# A nanobody against an alkaline proteinase inhibitor/Omp19 domain protein

The starting design was a 119-residue nanobody set against the strands and adjoining loops of its target, an alkaline proteinase inhibitor/outer membrane lipoprotein Omp19 domain-containing protein from Rhodobacterales.

Target sequence: MRALLLLLTLATPVRAQDAITADEFQAHVEGRTLTYGAPGQPPYGIEHYFPNRRVIWAFLGSDDCLEGTWHAKGPPESPAICFDYEDDLGPQCWRFFRDGDGLRAEFLGEGGGLTLYELKDEENGLVCGGVGV

Starting nanobody: QVQLQESGGGLVQAGGSLRLSCAASGYTSSIVYMGWYRQAPGKEREFVAAIAKNGMTWYADSVKGRFTISRDNAKNTVYLQMNSLKPEDTAVYYCAAFAPRGRIATYYWGQGTQVTVSS

Structure prediction before any mutation:
Amino acid sequence: MRALLLLLTLATPVRAQDAITADEFQAHVEGRTLTYGAPGQPPYGIEHYFPNRRVIWAFLGSDDCLEGTWHAKGPPESPAICFDYEDDLGPQCWRFFRDGDGLRAEFLGEGGGLTLYELKDEENGLVCGGVGV
Amino acid sequence: QVQLQESGGGLVQAGGSLRLSCAASGYTSSIVYMGWYRQAPGKEREFVAAIAKNGMTWYADSVKGRFTISRDNAKNTVYLQMNSLKPEDTAVYYCAAFAPRGRIATYYWGQGTQVTVSS
């Protein structure tokens, strides 16, 4: 009669494995210019991804671009993707997930709860002060 | 650290016009864009229009062609010209300033100004 208790309660392993690895992130972003935002809002910002994990970020409508790099930390199967920009704010870390053929990013810092999506209609380009890149 | 002061709301007949103003003060150099959101009774706050310091603009589909956002950078002031007003435009209109730090959004909000469009 002991077997009756156990089949029932626990067999549903939660598959919390939507987060992508650092290699999967790099393969998706490298060489691309991605626009991030949320539905029903102005686009949040634009990032171009160079080889060697280099990036340039701008908030949409700003000509002030931030150069930086990204790196992964934490478990390889569910890493934080952390961005270090040429500002004095220190690294900012996100967890990335597939969202259709694009990405969803969840902020891991204080104040959490910020979620950004890769937007499909990339009508905006990077416009940095003084030079188009 | 950013304060926003709205003005220009009121009562207007359908088909009429209003002009909203929002002046920003304090640490305004951090502002990337300013804009307007609105909230009707029983509804969520929704985006209306925004303008960036480089002049780029965005509009909600429901207001395109009727509303025009503009700015005076010397005064840190944005204006919302609302033409061809409809009863469904009735809401509290909130000025917002988007002033991020790194990739983290920080929004500042005004106290809101009532716009009422009568039939």
């Amino acid at each position: 009669m002991r077997a009756l208790l156990l089949l029932l309660t626990l067999a549903t392993p939660v598959r919390a494995q939507d987060a992508i690895t650092a290699d999967e992130f790099q393969a998706h972003v490298e060489g691309r210019t991605l626009t991030y935002g949320a539905p029903g809002q102005p686009p949040y910002g634009i990032e171009h991804y160079f080889p060697n994990r280099r990036v340039i970020w701008a908030f949409l409508g700003s000509d002030d671009c931030l150069e930086g790099t990204w790196h992964a930390k934490g478990p390889p199967e569910s890493p934080a993707i952390c961005f270090d920009y040429e500002d004095d704010l220190g690294p900012q870390c996100w967890r990335f997930f597939r969202d259709g053929d694009g990405l969803r990013a969840e902020f891991l810092g204080e104040g959490g709860g910020l979620t950004l999506y890769e937007l499909k209609d990339e009508e905006n380009g990077l416009v940095c002060g003084g030079v188009g890149v | 650290q950013v304060q926003l002061q709205e003005s220009g709301g009121g009562l207007v007949q359908a088909g009429g016009s209003l002009r909203l103003s929002c002046a920003a003060s304090g640490y305004t150099s951090s502002i990337v864009y300013m804009g307007w959101y609105r909230q009707a009774p029983g509804k969520e706050r929704e985006f209306v229009a925004a303008i960036a310091k480089n002049g780029m603009t965005w509009y909600a589909d429901s207001v395109k062609g009727r509303f025009t956002i503009s700015r005076d950078n010397a005064k840190n002031t944005v204006y919302l010209q609302m033409n061809s007003l409809k009863p469904e435009d009735t809401a509290v209109y909130y000025c917002a300033a988007f002033a991020p730090r790194g990739r983290i959004a920080t929004y500042y909000w005004g106290q809101g100004t009532q716009v009422t469009v009568s039939s």

All structures here were predicted, and all shifts in binding were computed from them rather than measured. Numbering is sequential along each chain and follows no antibody scheme.

The nanobody's CDR3 lay across an aromatic surface, with R103 reaching among target W57, F83, Y85 and W94 and forming a salt bridge with target E47. CDR2 covered the target loops around P42 and G61, helped by CDR1 and by framework residues Y37 and F47. Each round made one change to the parent sequence, the best design up to that point.

## The CDR3 tip and the CDR2 contacts

The opening round made G102→N in CDR3, where the glycine only grazed target W57, F59, D87, L89 and Q92. The variant scored below the parent sequence and was dropped. The asparagine did rest against target L89, but fitting a side chain here may have cost the loop more than that contact returned.

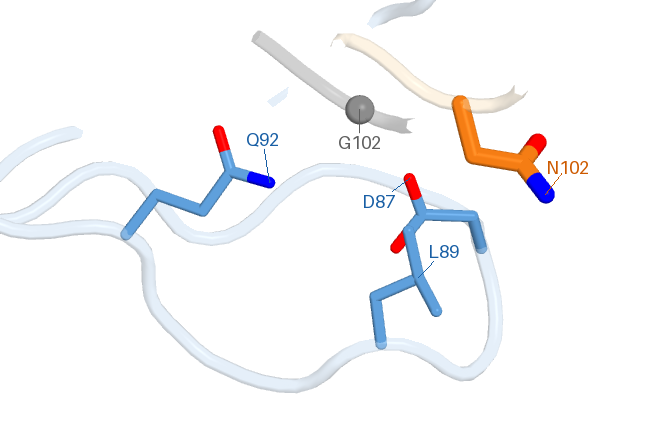
G102→N beside target D87, L89 and Q92, with the old side chain in gray, the new one in orange and target residues in blue. Only one of the repeated predictions is pictured each time, with dashes for its possible hydrogen bonds; the description keeps to bonds found in a majority of the models.

In CDR2, W58→M replaced a tryptophan that lay against target P42, P43 and L60. The change was predicted to impair binding severely, so tryptophan stayed. The variant could not be placed reliably on the target. Prolines stack well on aromatic faces, and a flexible methionine probably offered them too little flat surface.

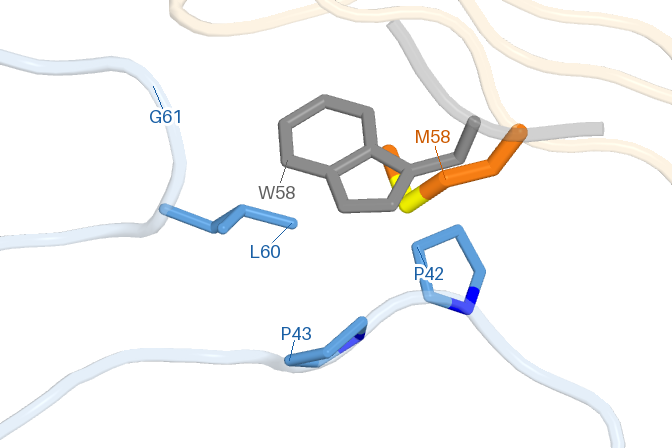
W58→M with target P42, P43, L60 and G61.

Nearby, N54→H altered a CDR2 residue in contact with target G61. This was predicted to be damaging and was set aside. There was no trustworthy model of the histidine's contacts, so I can only suggest that its ring was awkward so close to the target backbone.

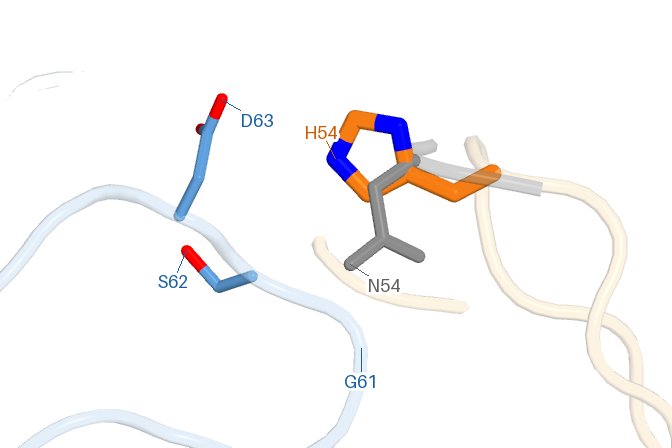
N54→H next to target G61, S62 and D63.

## CDR3 over target F59 and L89

F98→M exchanged a CDR3 phenylalanine that leaned on target Y44 and F59. It scored above the parent sequence and was carried forward. Methionine kept the contact with F59 and gave up the one with Y44, while binder I104 gained packing against target W94. A more pliable side chain may have let the rest of the loop settle better.

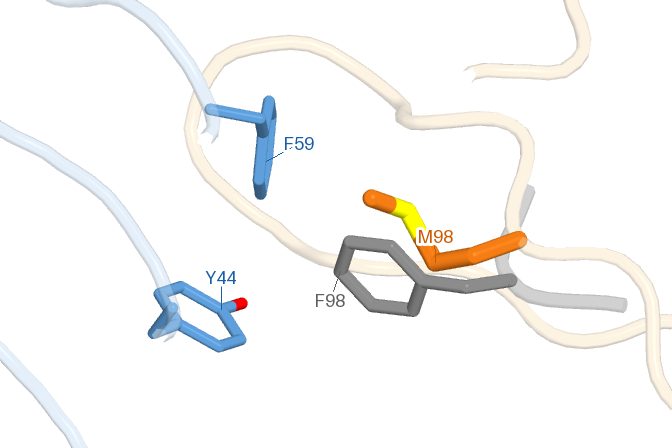
F98→M with target Y44 and F59.

Further along CDR3 came R101→L. In the new parent sequence, the arginine lay against target L89 and its backbone hydrogen-bonded to target Q92. Predicted binding was essentially unchanged, and arginine was retained. Leucine reproduced both interactions, which suggests that neither needed the positive charge.

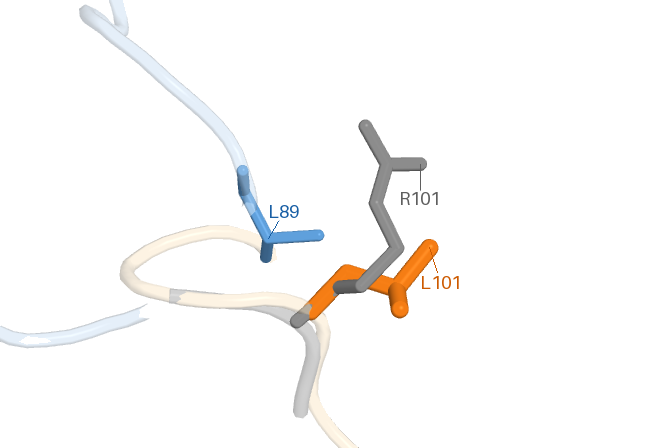
R101→L beside target L89.

P100→W changed the neighboring CDR3 residue, a proline seated on target F59. The variant fell far below the parent sequence and was discarded, with no dependable bound arrangement. Proline both restrains a backbone and supplies a compact nonpolar surface, so either the lost restraint or the added bulk could have been responsible.

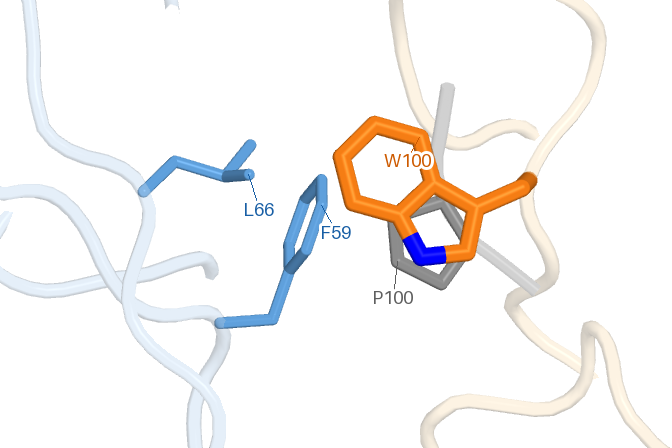
P100→W with target F59 and L66.

## The target's proline pair and L89

W58→L returned to the CDR2 tryptophan covering target P42, P43 and L60. Leucine was predicted to be strongly damaging and was not kept. The complex was too uncertain to read contacts from, but taken with methionine, the result implied that hydrophobic character alone was insufficient here.

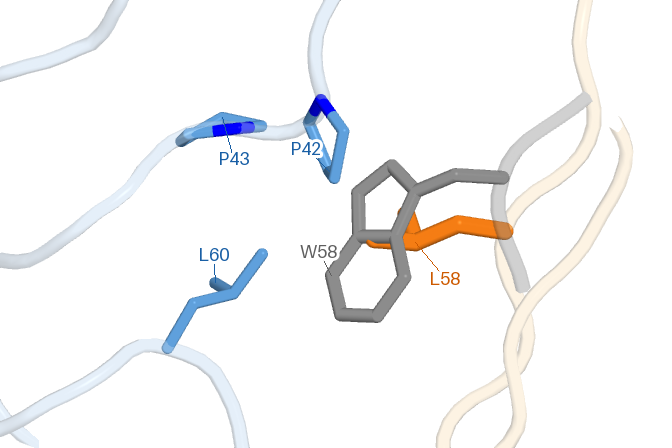
W58→L against target P42, P43 and L60.

In CDR3, R101→K kept the charge of the residue that touched target L89 and bonded through its backbone to target Q92. It scored level with the parent sequence, which stayed as it was. Lysine only brushed those residues, so close packing by this side chain appeared to matter little.

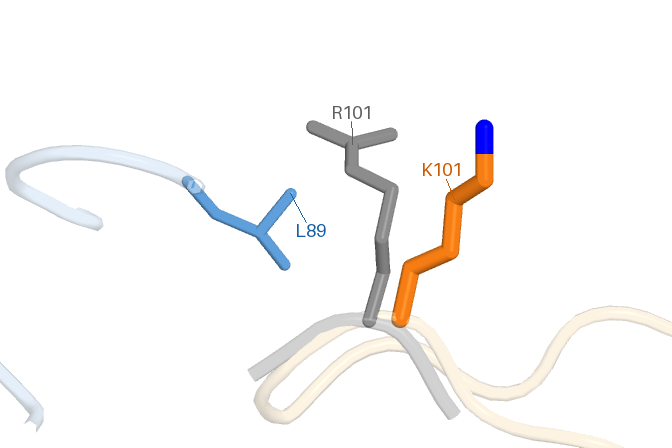
R101→K near target L89.

W58→F put phenylalanine where the binder's indole met target P42, P43 and L60. This change was predicted to be tolerated, though without an advantage it was not adopted. The phenyl ring packed against the same target residues. Set beside methionine and leucine, it pointed to an aromatic face as the likely requirement, with the indole nitrogen dispensable.

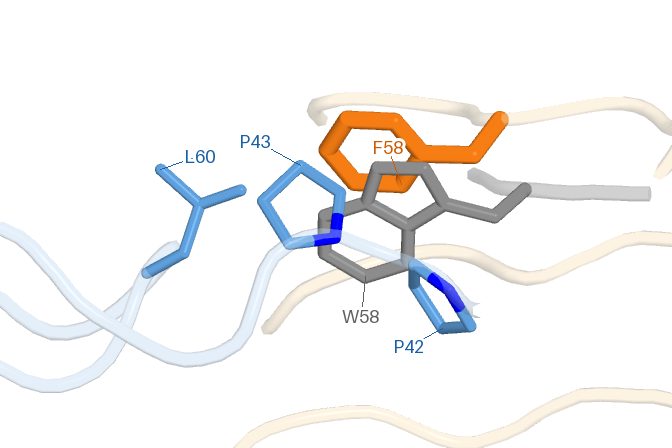
W58→F with target P42, P43 and L60.

## CDR1 and CDR2 along the target loops

V32→N placed a polar residue in CDR1, where valine rested on target S62. The change was neutral in the prediction, and valine remained. Asparagine made only glancing contact with the target stretch from F59 to S62, suggesting that the valine's packing had contributed little.

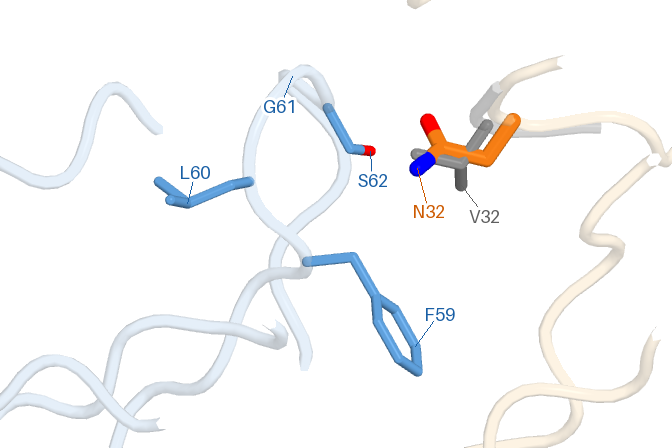
V32→N alongside target F59, L60, G61 and S62.

At the start of CDR2, A50→Y enlarged an alanine that scarcely reached target P42. The variant scored about the same as the parent sequence and was not taken further. Tyrosine did pack against P42, but binder F47 and W58 already lay against that proline, perhaps leaving little for another ring to gain.

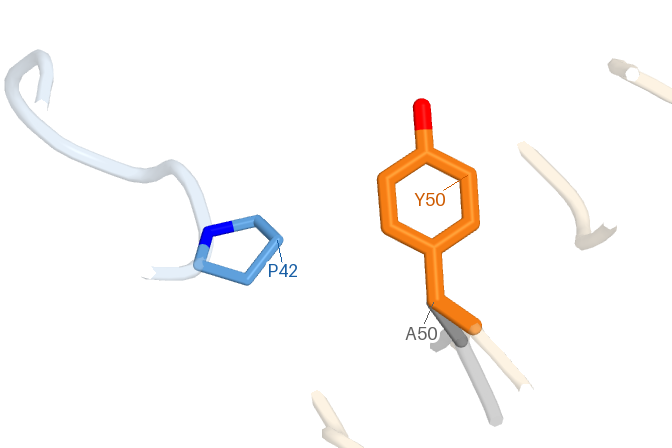
A50→Y beside target P42.

M56→I, also in CDR2, replaced a methionine that by then just skimmed target G61 and N124. Predicted binding neither rose nor fell appreciably, so methionine was kept. Isoleucine held no persistent contact with the target, and a salt bridge between binder K53 and target D64 disappeared. That ion pair may have been worth little, as is common where water competes for the charges.

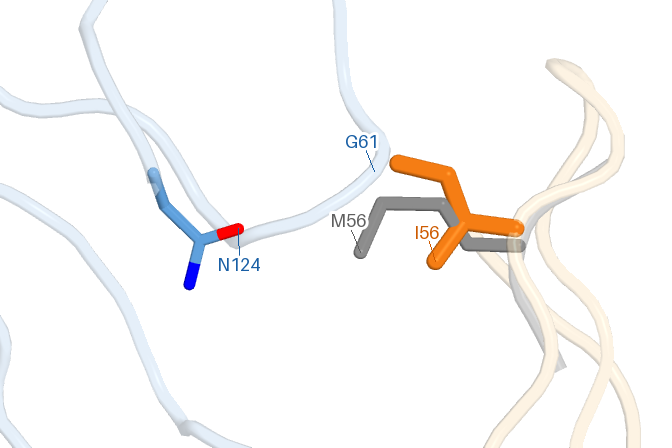
M56→I with target G61 and N124.

## In and around CDR3

A99→V added bulk at a CDR3 alanine that had no lasting contact with the target. It was predicted to improve binding and joined M98 in the parent sequence. Valine made no lasting contact either, but binder A105 now packed against target F59. The benefit was probably indirect, with the branched side chain supporting a favorable loop shape.

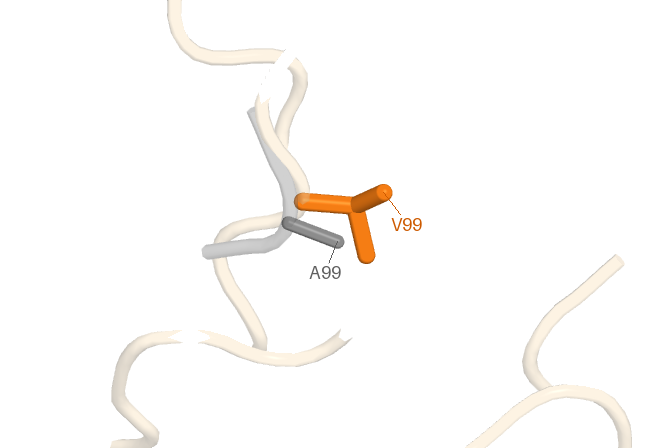
A99→V, with no target residue close enough to be drawn.

G102→I revisited the CDR3 glycine, whose backbone now hydrogen-bonded to target D87. This variant scored far below the parent sequence and was rejected. No convincing complex emerged. Since both asparagine and isoleucine were unfavorable, the turn may need glycine's backbone freedom, or may simply have little room for a side chain.

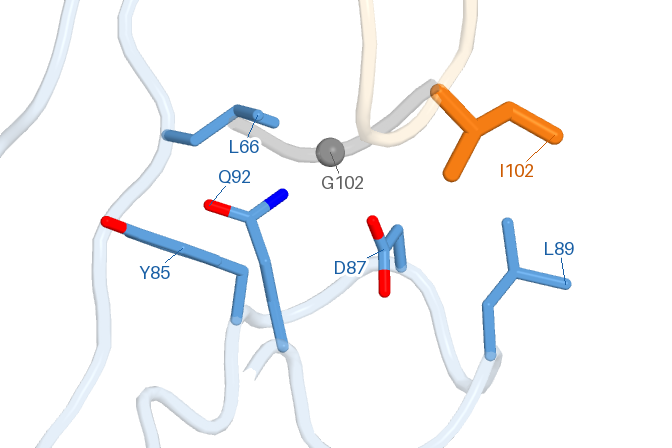
G102→I among target L66, Y85, D87, L89 and Q92.

## CDR1 and the target's W94 patch

In CDR1, Y33→S removed a ring that lightly touched target P42 and L60. The change was predicted to be advantageous and entered the parent sequence. Serine had no stable target contact, and the backbone hydrogen bond from binder R103 to target Y44 was lost. The contacts do not explain the gain, although relief of crowding is one possibility.

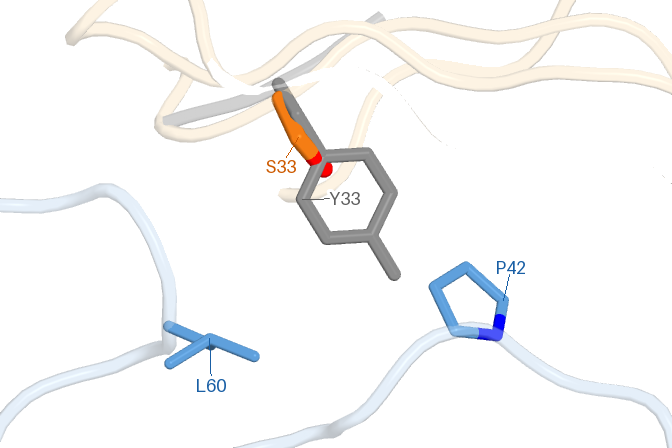
Y33→S near target P42 and L60.

I104→V shortened a CDR3 isoleucine nestled against target W94, F107 and L114. The two versions scored alike, and isoleucine stayed. Valine reached the same residues, while binder M98 picked up a contact with target Y44. This nonpolar patch seemed able to accommodate either branched side chain.

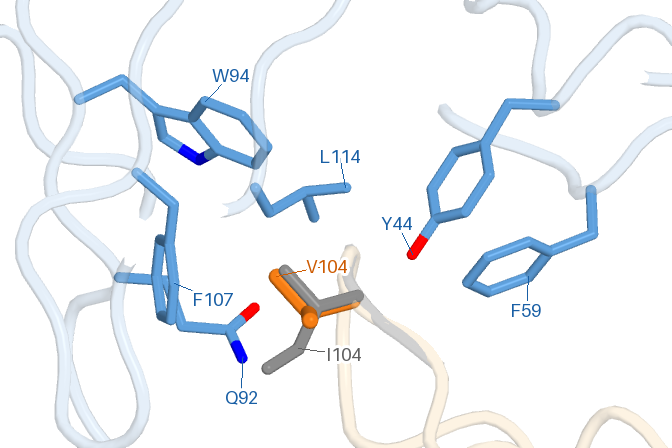
I104→V with target Y44, F59, Q92, W94, F107 and L114.

## The interface as a whole

The best design of the series carried Y33→S/F98→M/A99→V. It scored far above the starting design, and its interface was predicted with moderate confidence.

Final nanobody: QVQLQESGGGLVQAGGSLRLSCAASGYTSSIVSMGWYRQAPGKEREFVAAIAKNGMTWYADSVKGRFTISRDNAKNTVYLQMNSLKPEDTAVYYCAAMVPRGRIATYYWGQGTQVTVSS

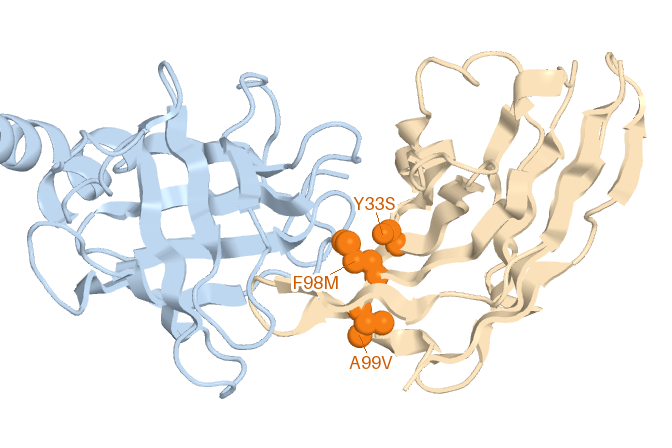
The whole final complex, with the target in pale blue, the binder in pale orange and the side chains that differ from the start as orange spheres.

The predictions favor a binder that covers the target's proline pair and lays CDR3 across its aromatic strands. Binder position 58 calls for an aromatic face, tryptophan or phenylalanine, over target P42, P43 and L60, and position 104 suits isoleucine or valine against target W94, F107 and L114. In the final model, binder R103 paired with target E47 and hydrogen-bonded to target Y49 and Y85, while binder Y37, F47 and A105 met target Q41, P42 and Y44, respectively. Those binder residues were never varied, so their importance rests on the modelled contacts alone.

Around these contacts, the predictions favor binder residues that probably help the loops fit: methionine over phenylalanine at 98, valine over alanine at 99 and serine over tyrosine at 33, with N54, P100 and G102 retained. Binder positions 32, 50, 56 and 101 accepted the alternatives tried without benefit. The changes to avoid, on these predictions, are methionine or leucine at 58, histidine at 54, tryptophan at 100, and asparagine or isoleucine in place of the glycine at 102.